Designing a nanobody against a DUF86 domain-containing protein

The target is a DUF86 domain-containing protein: MKQDKVYLQHIFDEIDFILNETKKLDYDKFIESEIYTRAFSRSLEIIGEAVKNLSSDFKESHNEIEWKKIAGMRDKLIHEYFRVDFEIMWDVIKNKLPEIHLLIKILIN

The starting nanobody, numbered sequentially along its chain, is: EVQLVESGGGVVQPGRSLRLSCAASGFTLSTNLMHWVRQAPGKGLEWIGWIYPDGDTKYNPSLKSLVTISRDDSTNTLYLQMNSLRAEDTAIYYCARYNDDDDEPVDLYWGKGTLVTVSS

Structure prediction before any mutation:
Amino acid sequence: MKQDKVYLQHIFDEIDFILNETKKLDYDKFIESEIYTRAFSRSLEIIGEAVKNLSSDFKESHNEIEWKKIAGMRDKLIHEYFRVDFEIMWDVIKNKLPEIHLLIKILIN
Amino acid sequence: EVQLVESGGGVVQPGRSLRLSCAASGFTLSTNLMHWVRQAPGKGLEWIGWIYPDGDTKYNPSLKSLVTISRDDSTNTLYLQMNSLRAEDTAIYYCARYNDDDDEPVDLYWGKGTLVTVSS
Repeated sequence: MKQDKVYLQHIFDEIDFILNETKKLDYDKFIESEIYTRAFSRSLEIIGEAVKNLSSDFKESHNEIEWKKIAGMRDKLIHEYFRVDFEIMWDVIKNKLPEIHLLIKILIN
Repeated sequence: EVQLVESGGGVVQPGRSLRLSCAASGFTLSTNLMHWVRQAPGKGLEWIGWIYPDGDTKYNPSLKSLVTISRDDSTNTLYLQMNSLRAEDTAIYYCARYNDDDDEPVDLYWGKGTLVTVSS
């Protein structure tokens, strides 16, 4: 329980970092920056690992969040292509992370 | 100044329906991700659902059959329709705006809430 709160805060911090760094970025600028693509790939790894460390009871009680998809998101992104697929990463950042950010913020209130 | 004002709460009998309103000022609802959240006595916040700028909705799976979110763009007003109310639906209900404006940190802006009490 207290340990779940630590992992939730880690997930929130990583998503918050990505969202605030990408607010003014378009796709072309994103793929041109190896610093951004490496940093965000690492942040998605941290998010996935933190989700795996959340207790099963906690995840079952908060089924509004698709925990398994979040955890598998990093693995699918990295392993399927021998390198990061930037179109999939960008889609995750723009279309998935804002919703997860909101739901996690409600939980850590 | 951004403001969210919820209304329509009150005491209602089990099994009845209730529609809550959220009047927004200082921004346009139809260009923002808007959502409803509630807090039952002694419990944490519970996400109810949201409405996208294009009008699509998404709901908490545990509440999906009981609630509907809608919006009237001409009055800049967000609605939460609740059906078949139960005692466990007693809560303060908030509307909220997800703010991703470039000049501000990403954050949630909340109304003051409206109390719904489901009691016989």

None of these binders has been made or tested, and every structure and binding effect is a computed prediction.

Problem. The binder's Leu33 grazes target Leu102, and its Trp50 lies against target Glu99, Leu102 and Leu103. What happens on mutating leucine 33 to isoleucine and tryptophan 50 to lysine?

Solution. The pair is predicted to destabilize the complex, so the starting design remains the reference, the best so far. No reliable pose emerges. Lysine probably covers the target's leucines poorly, though isoleucine may share the blame.

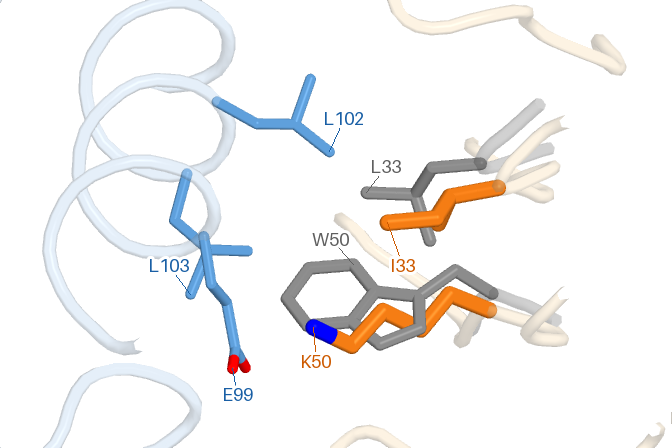
Tryptophan 50 to lysine and leucine 33 to isoleucine, with old side chains gray, new ones orange, and target Glu99, Leu102 and Leu103 blue. Each close-up shows one of several predicted models, with close polar atoms joined by dashes; only those that persist from model to model count as bonds in the text.

Problem. The binder's Thr31 has no lasting contact, while its Asp102 touches target Lys24. What about threonine 31 to aspartate with aspartate 102 to glutamate?

Solution. Predicted stability is about the same, and the reference stays. Asp31 finds no partner, and Glu102, longer but equally charged, only brushes target Lys23.

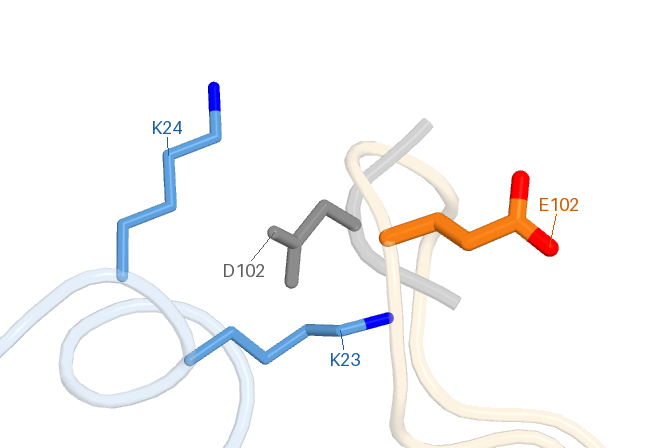
Aspartate 102 to glutamate, beside target Lys23 and Lys24.

Problem. Suppose aspartate 102 to glutamate comes instead with aspartate 56 to serine, at another binder position lacking steady contact. Does that matter?

Solution. Hardly, by prediction, and neither is kept. Ser56 stays unengaged, while Glu102 rests on target Lys24 as aspartate does.

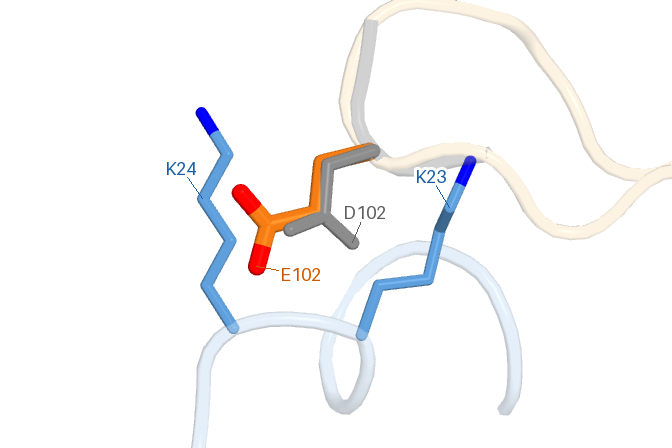
Aspartate 102 to glutamate, with target Lys23 and Lys24.

Problem. The binder's Val106 meets target Asn20, Lys23 and His101, and its Asp102 meets Lys24. How do valine 106 to phenylalanine and aspartate 102 to leucine fare?

Solution. The modelled effect is neutral, leaving the reference in place. Both new side chains touch target Lys23, and Phe106 reaches target Leu19, but binder Leu108 leaves target Lys105. Gains and losses may cancel.

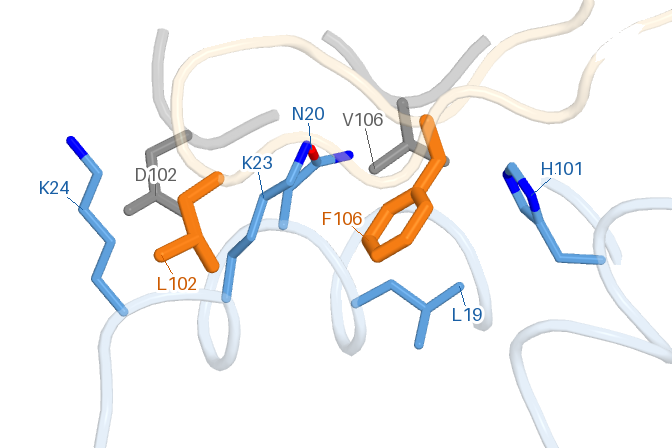
Valine 106 to phenylalanine and aspartate 102 to leucine, with target Leu19, Asn20, Lys23, Lys24 and His101.

Problem. The binder's Asp107 forms a salt bridge with target Lys105. What follows from aspartate 107 to phenylalanine, plus aspartate 102 to tyrosine beside target Lys24?

Solution. This round is predicted to destabilize the complex and is set aside. The binder cannot be placed with confidence, but losing the charge pair is a plausible cause.

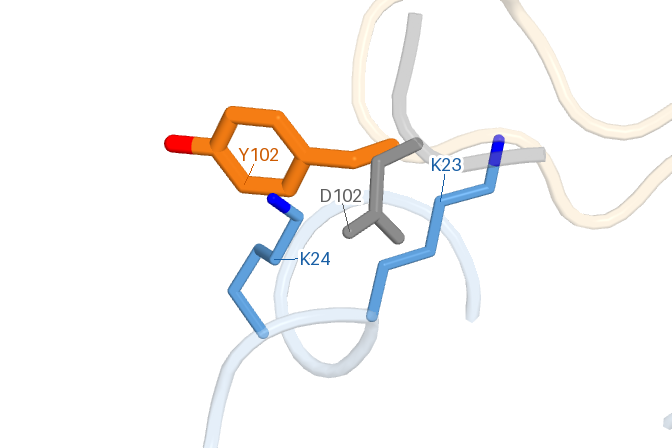
Aspartate 102 to tyrosine, with target Lys23 and Lys24.

Problem. The binder's Asp100 skims target Lys23, while its Val106 contacts target Asn20, Lys23 and His101. What do aspartate 100 to arginine and valine 106 to leucine do?

Solution. They leave predicted stability roughly level and are not kept. Arg100 reaches target Pro98 as binder Tyr98 loses it, and Leu106 lies against target Leu19 and His101. Contacts seem merely to be traded.

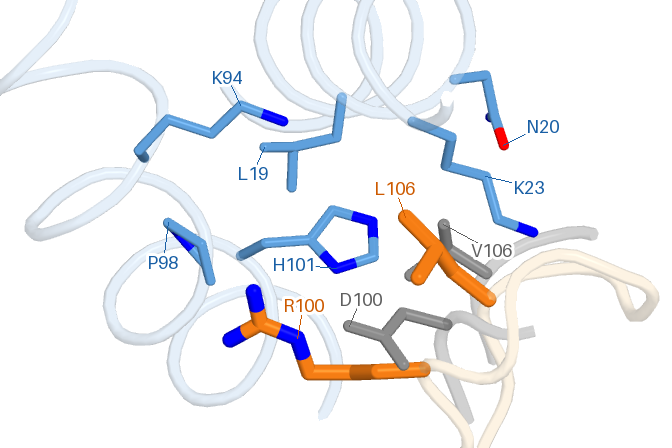
Valine 106 to leucine and aspartate 100 to arginine, with target Leu19, Asn20, Lys23, Pro98 and His101.

Problem. The binder's Leu29 makes no regular contact. What if leucine 29 to isoleucine accompanies aspartate 102 to glutamate, next to target Lys24?

Solution. The prediction scarcely moves, and the reference holds. Ile29 gains no partner, and Glu102 preserves the contact with target Lys24.

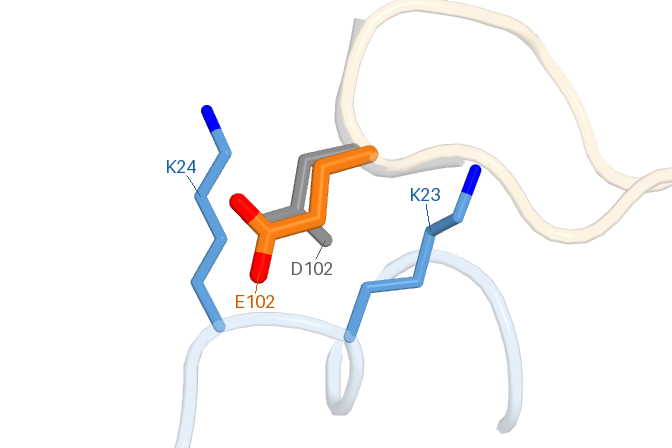
Aspartate 102 to glutamate, near target Lys23 and Lys24.

Problem. Salt bridges join binder Lys58 to target Glu99, and binder Asp107 to target Lys105. What comes of lysine 58 to aspartate with aspartate 107 to isoleucine?

Solution. They are predicted to destabilize the complex greatly and are dropped. There is no dependable pose, but neither bridge can survive, and Asp58 may repel the target's glutamate.

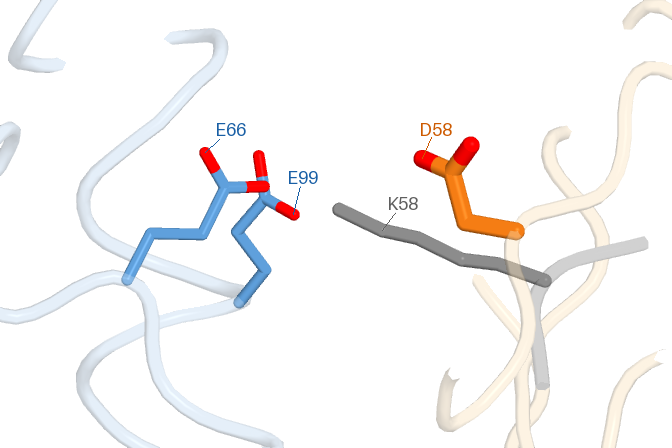
Lysine 58 to aspartate, with target Glu66 and Glu99.

Problem. The binder's Tyr98 nestles against target Pro98, His101 and Leu102, hydrogen bonding to the histidine. Its Glu104 makes a backbone hydrogen bond with target Lys23. What about tyrosine 98 to serine and glutamate 104 to aspartate?

Solution. A large destabilization is predicted, so the reference stands. The pose is uncertain. Serine is probably too small to replace the ring, although the shorter acid could also contribute.

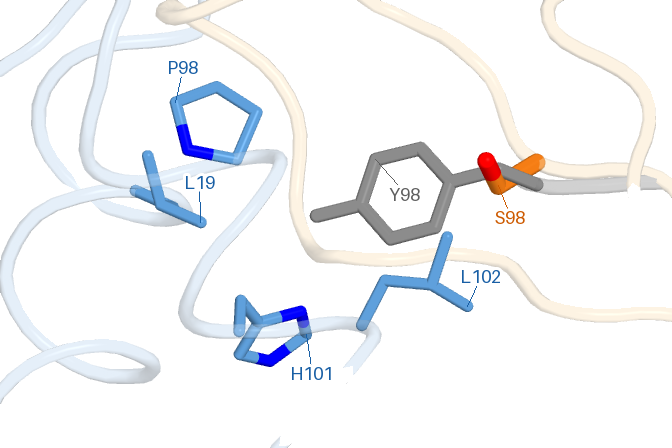
Tyrosine 98 to serine, laid onto the reference pose, with target Leu19, Pro98, His101 and Leu102.

Problem. The binder's His35 sits against target Leu102, and its Asp100 grazes target Lys23. How does the complex respond to histidine 35 to valine and aspartate 100 to glutamate?

Solution. The pair is predicted to stabilize it greatly and becomes part of a new reference. Val35 still touches target Leu102, now joined by binder Leu33. Glu100 brushes target Pro98, whose backbone gains a hydrogen bond from binder Tyr98. A small nonpolar valine may let its neighbours close around the leucine, but this round cannot separate the mutations.

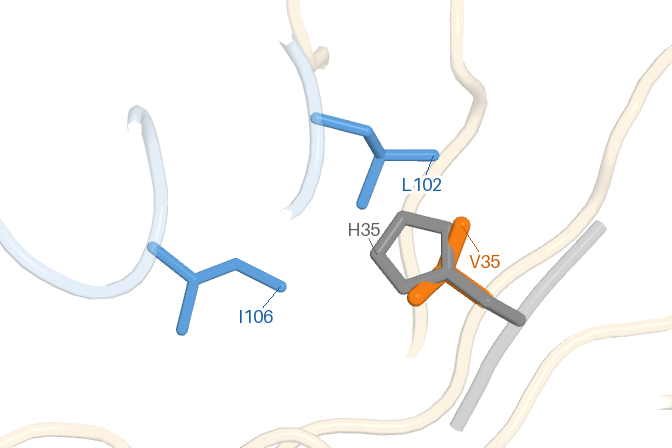
Histidine 35 to valine, with target Leu102 and Ile106.

Problem. The binder's Val35 contacts target Leu102, and its Asp102 contacts target Lys24. What results from valine 35 to histidine with aspartate 102 to glutamate?

Solution. This is predicted to destabilize the complex sharply and is discarded. Both positions keep their partners, but binder Leu33 loses target Leu102. Since Glu102 appears harmless in earlier rounds, histidine is the likelier cause.

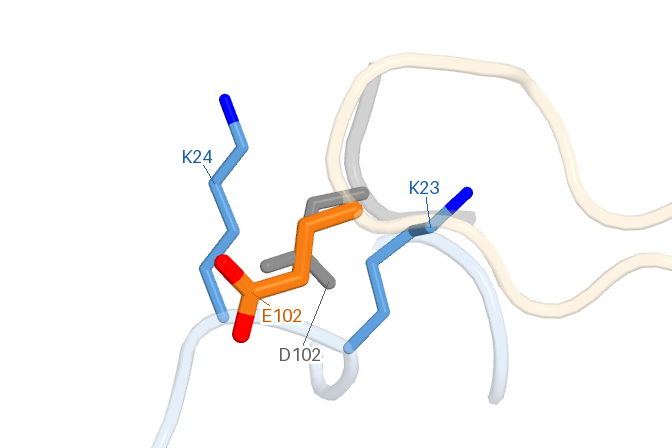
Aspartate 102 to glutamate, alongside target Lys23 and Lys24.

Problem. The binder's Tyr52 leans on target Glu99 and hydrogen bonds to it. What if tyrosine 52 to lysine comes with valine 35 to histidine, beside target Leu102?

Solution. Strong destabilization is predicted, and neither is kept. No trustworthy pose explains it, though it fits the idea that histidine suits this nonpolar spot poorly.

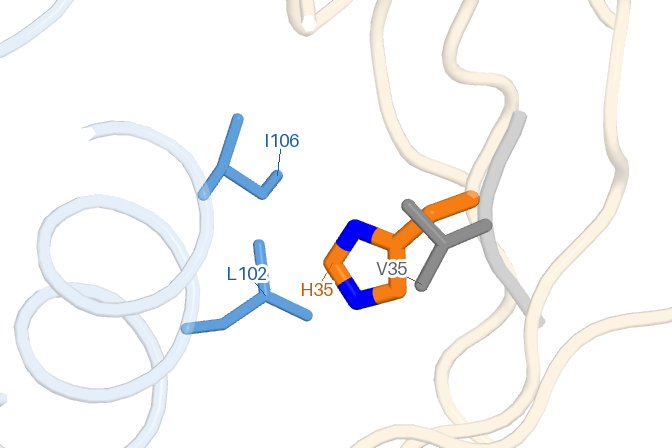
Valine 35 to histidine, with target Leu102 and Ile106.

Problem. Now take the binder's tyrosine 52 to lysine, at target Glu99, and aspartate 102 to glutamate, at target Lys24. Which way does it go?

Solution. These mutations are predicted to stabilize the complex, and both enter the reference. Lys52 forms a salt bridge with target Glu99, while binder Lys58 switches from that residue to target Glu66. Glu102 stays on target Lys24. Giving each of the two binder lysines its own acid plausibly explains the gain, at least with Val35 present.

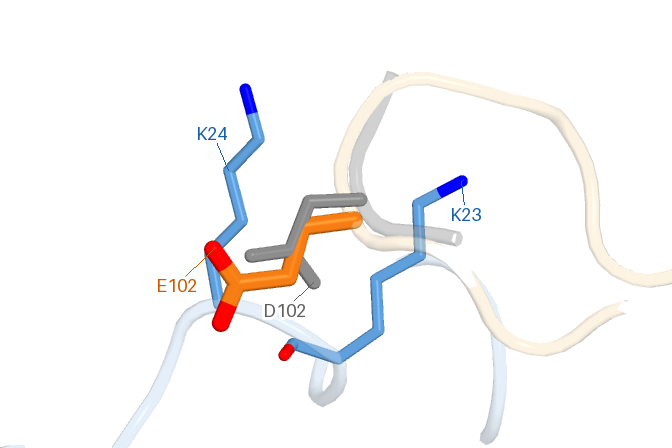
Aspartate 102 to glutamate, with target Lys23 and Lys24 nearby.

Problem. The binder's Leu33 touches target Leu102, and its Asp107 pairs with target Lys105. What do leucine 33 to proline and aspartate 107 to serine bring?

Solution. They are predicted to destabilize the complex and are left behind. Neither new residue holds a contact, binder Trp50 loses target Leu103, and binder Lys58 replaces Lys52 at target Glu99. Either mutation could be responsible.

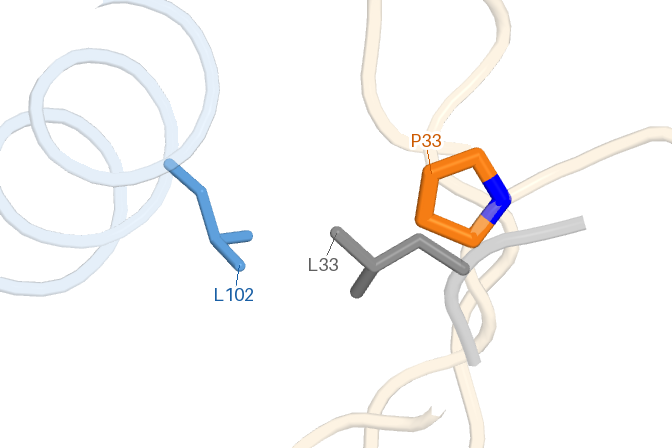
Leucine 33 to proline, with target Leu102.

Problem. The binder's Leu108 lies against target Leu102, Lys105 and Ile106, sharing the first with binder Leu33. How about leucine 33 to phenylalanine and leucine 108 to isoleucine?

Solution. Computed stability is essentially unchanged, as is the reference. Phe33 adds contact with target Glu99, while Ile108 gives up target Ile106. Both still cover target Leu102, which may explain the tolerance.

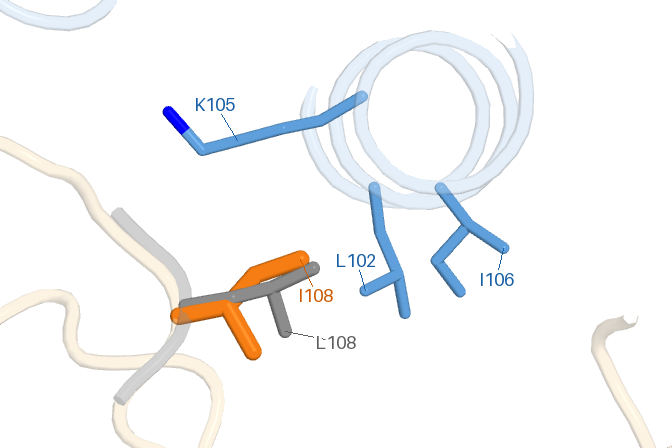
Leucine 108 to isoleucine, with target Leu102, Lys105 and Ile106.

Problem. With those same binder leucines on target Leu102, what happens with leucine 33 to valine and leucine 108 to aspartate?

Solution. The pair is predicted to destabilize the complex severely and is rejected. Val33 has no steady contact. Asp108 gains a salt bridge with target Lys105 but sets a charge against target Leu102. The bridge probably cannot repay the lost nonpolar cover.

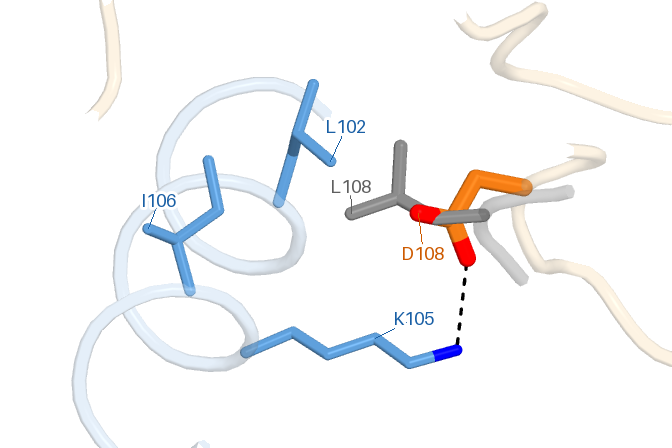
Leucine 108 to aspartate, with target Leu102, Lys105 and Ile106.

Problem. The binder's Leu33 rests on target Leu102, and its Pro105 skims target Asn20 and Lys23. What of leucine 33 to tryptophan with proline 105 to glutamate?

Solution. Little change is predicted, so the reference remains. Trp33 spreads across target Pro98, Glu99 and Leu102, while Glu105 approaches target Asp16. Repulsion between those acids may offset the broader contact.

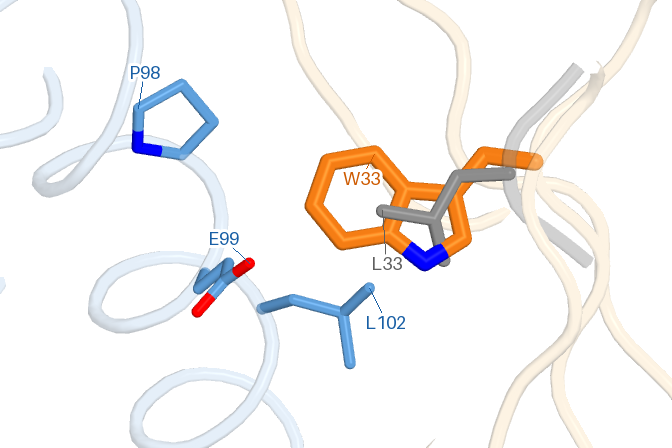
Leucine 33 to tryptophan, with target Pro98, Glu99 and Leu102.

The best design overall carries histidine 35 to valine, tyrosine 52 to lysine, aspartate 100 to glutamate and aspartate 102 to glutamate. Its interface is confidently modelled, and its complex is predicted to be far more stable than the starting one.

Its sequence is: EVQLVESGGGVVQPGRSLRLSCAASGFTLSTNLMVWVRQAPGKGLEWIGWIKPDGDTKYNPSLKSLVTISRDDSTNTLYLQMNSLRAEDTAIYYCARYNEDEDEPVDLYWGKGTLVTVSS

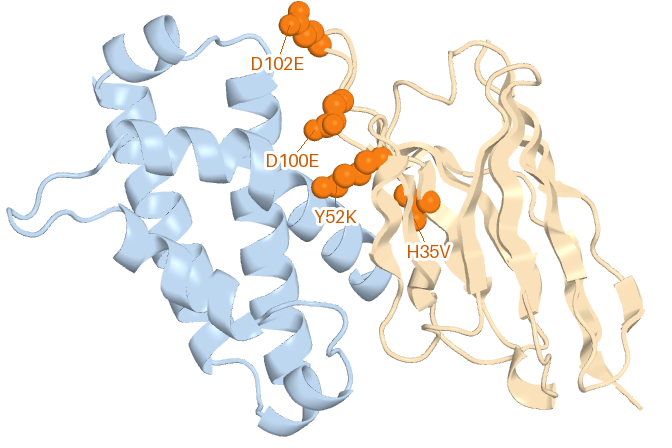
The whole final complex, with the target pale blue, the binder pale orange and the changed side chains as orange spheres.

What does this target want? The predictions favor nonpolar cover for its helical patch of Leu102, Leu103 and Ile106, supplied by the binder's Leu33, Val35, Trp47, Trp50 and Leu108. Binder Tyr98 adds a ring that also hydrogen bonds to target Pro98 and His101. Around this patch they favor opposite charges: binder Lys52, Lys58 and Asp107 facing target Glu99, Glu66 and Lys105, respectively. Binder position 33 accepts large aromatics, 106 accepts larger nonpolar residues, and 102 takes either acid or leucine.

Because the mutations come in pairs, the cautions are inferences. In the binder, the predictions argue against histidine at 35, proline or beta-branched residues at 33, charges at 50 or 108, a small residue at 98, and removing the complementary charges at 58 and 107.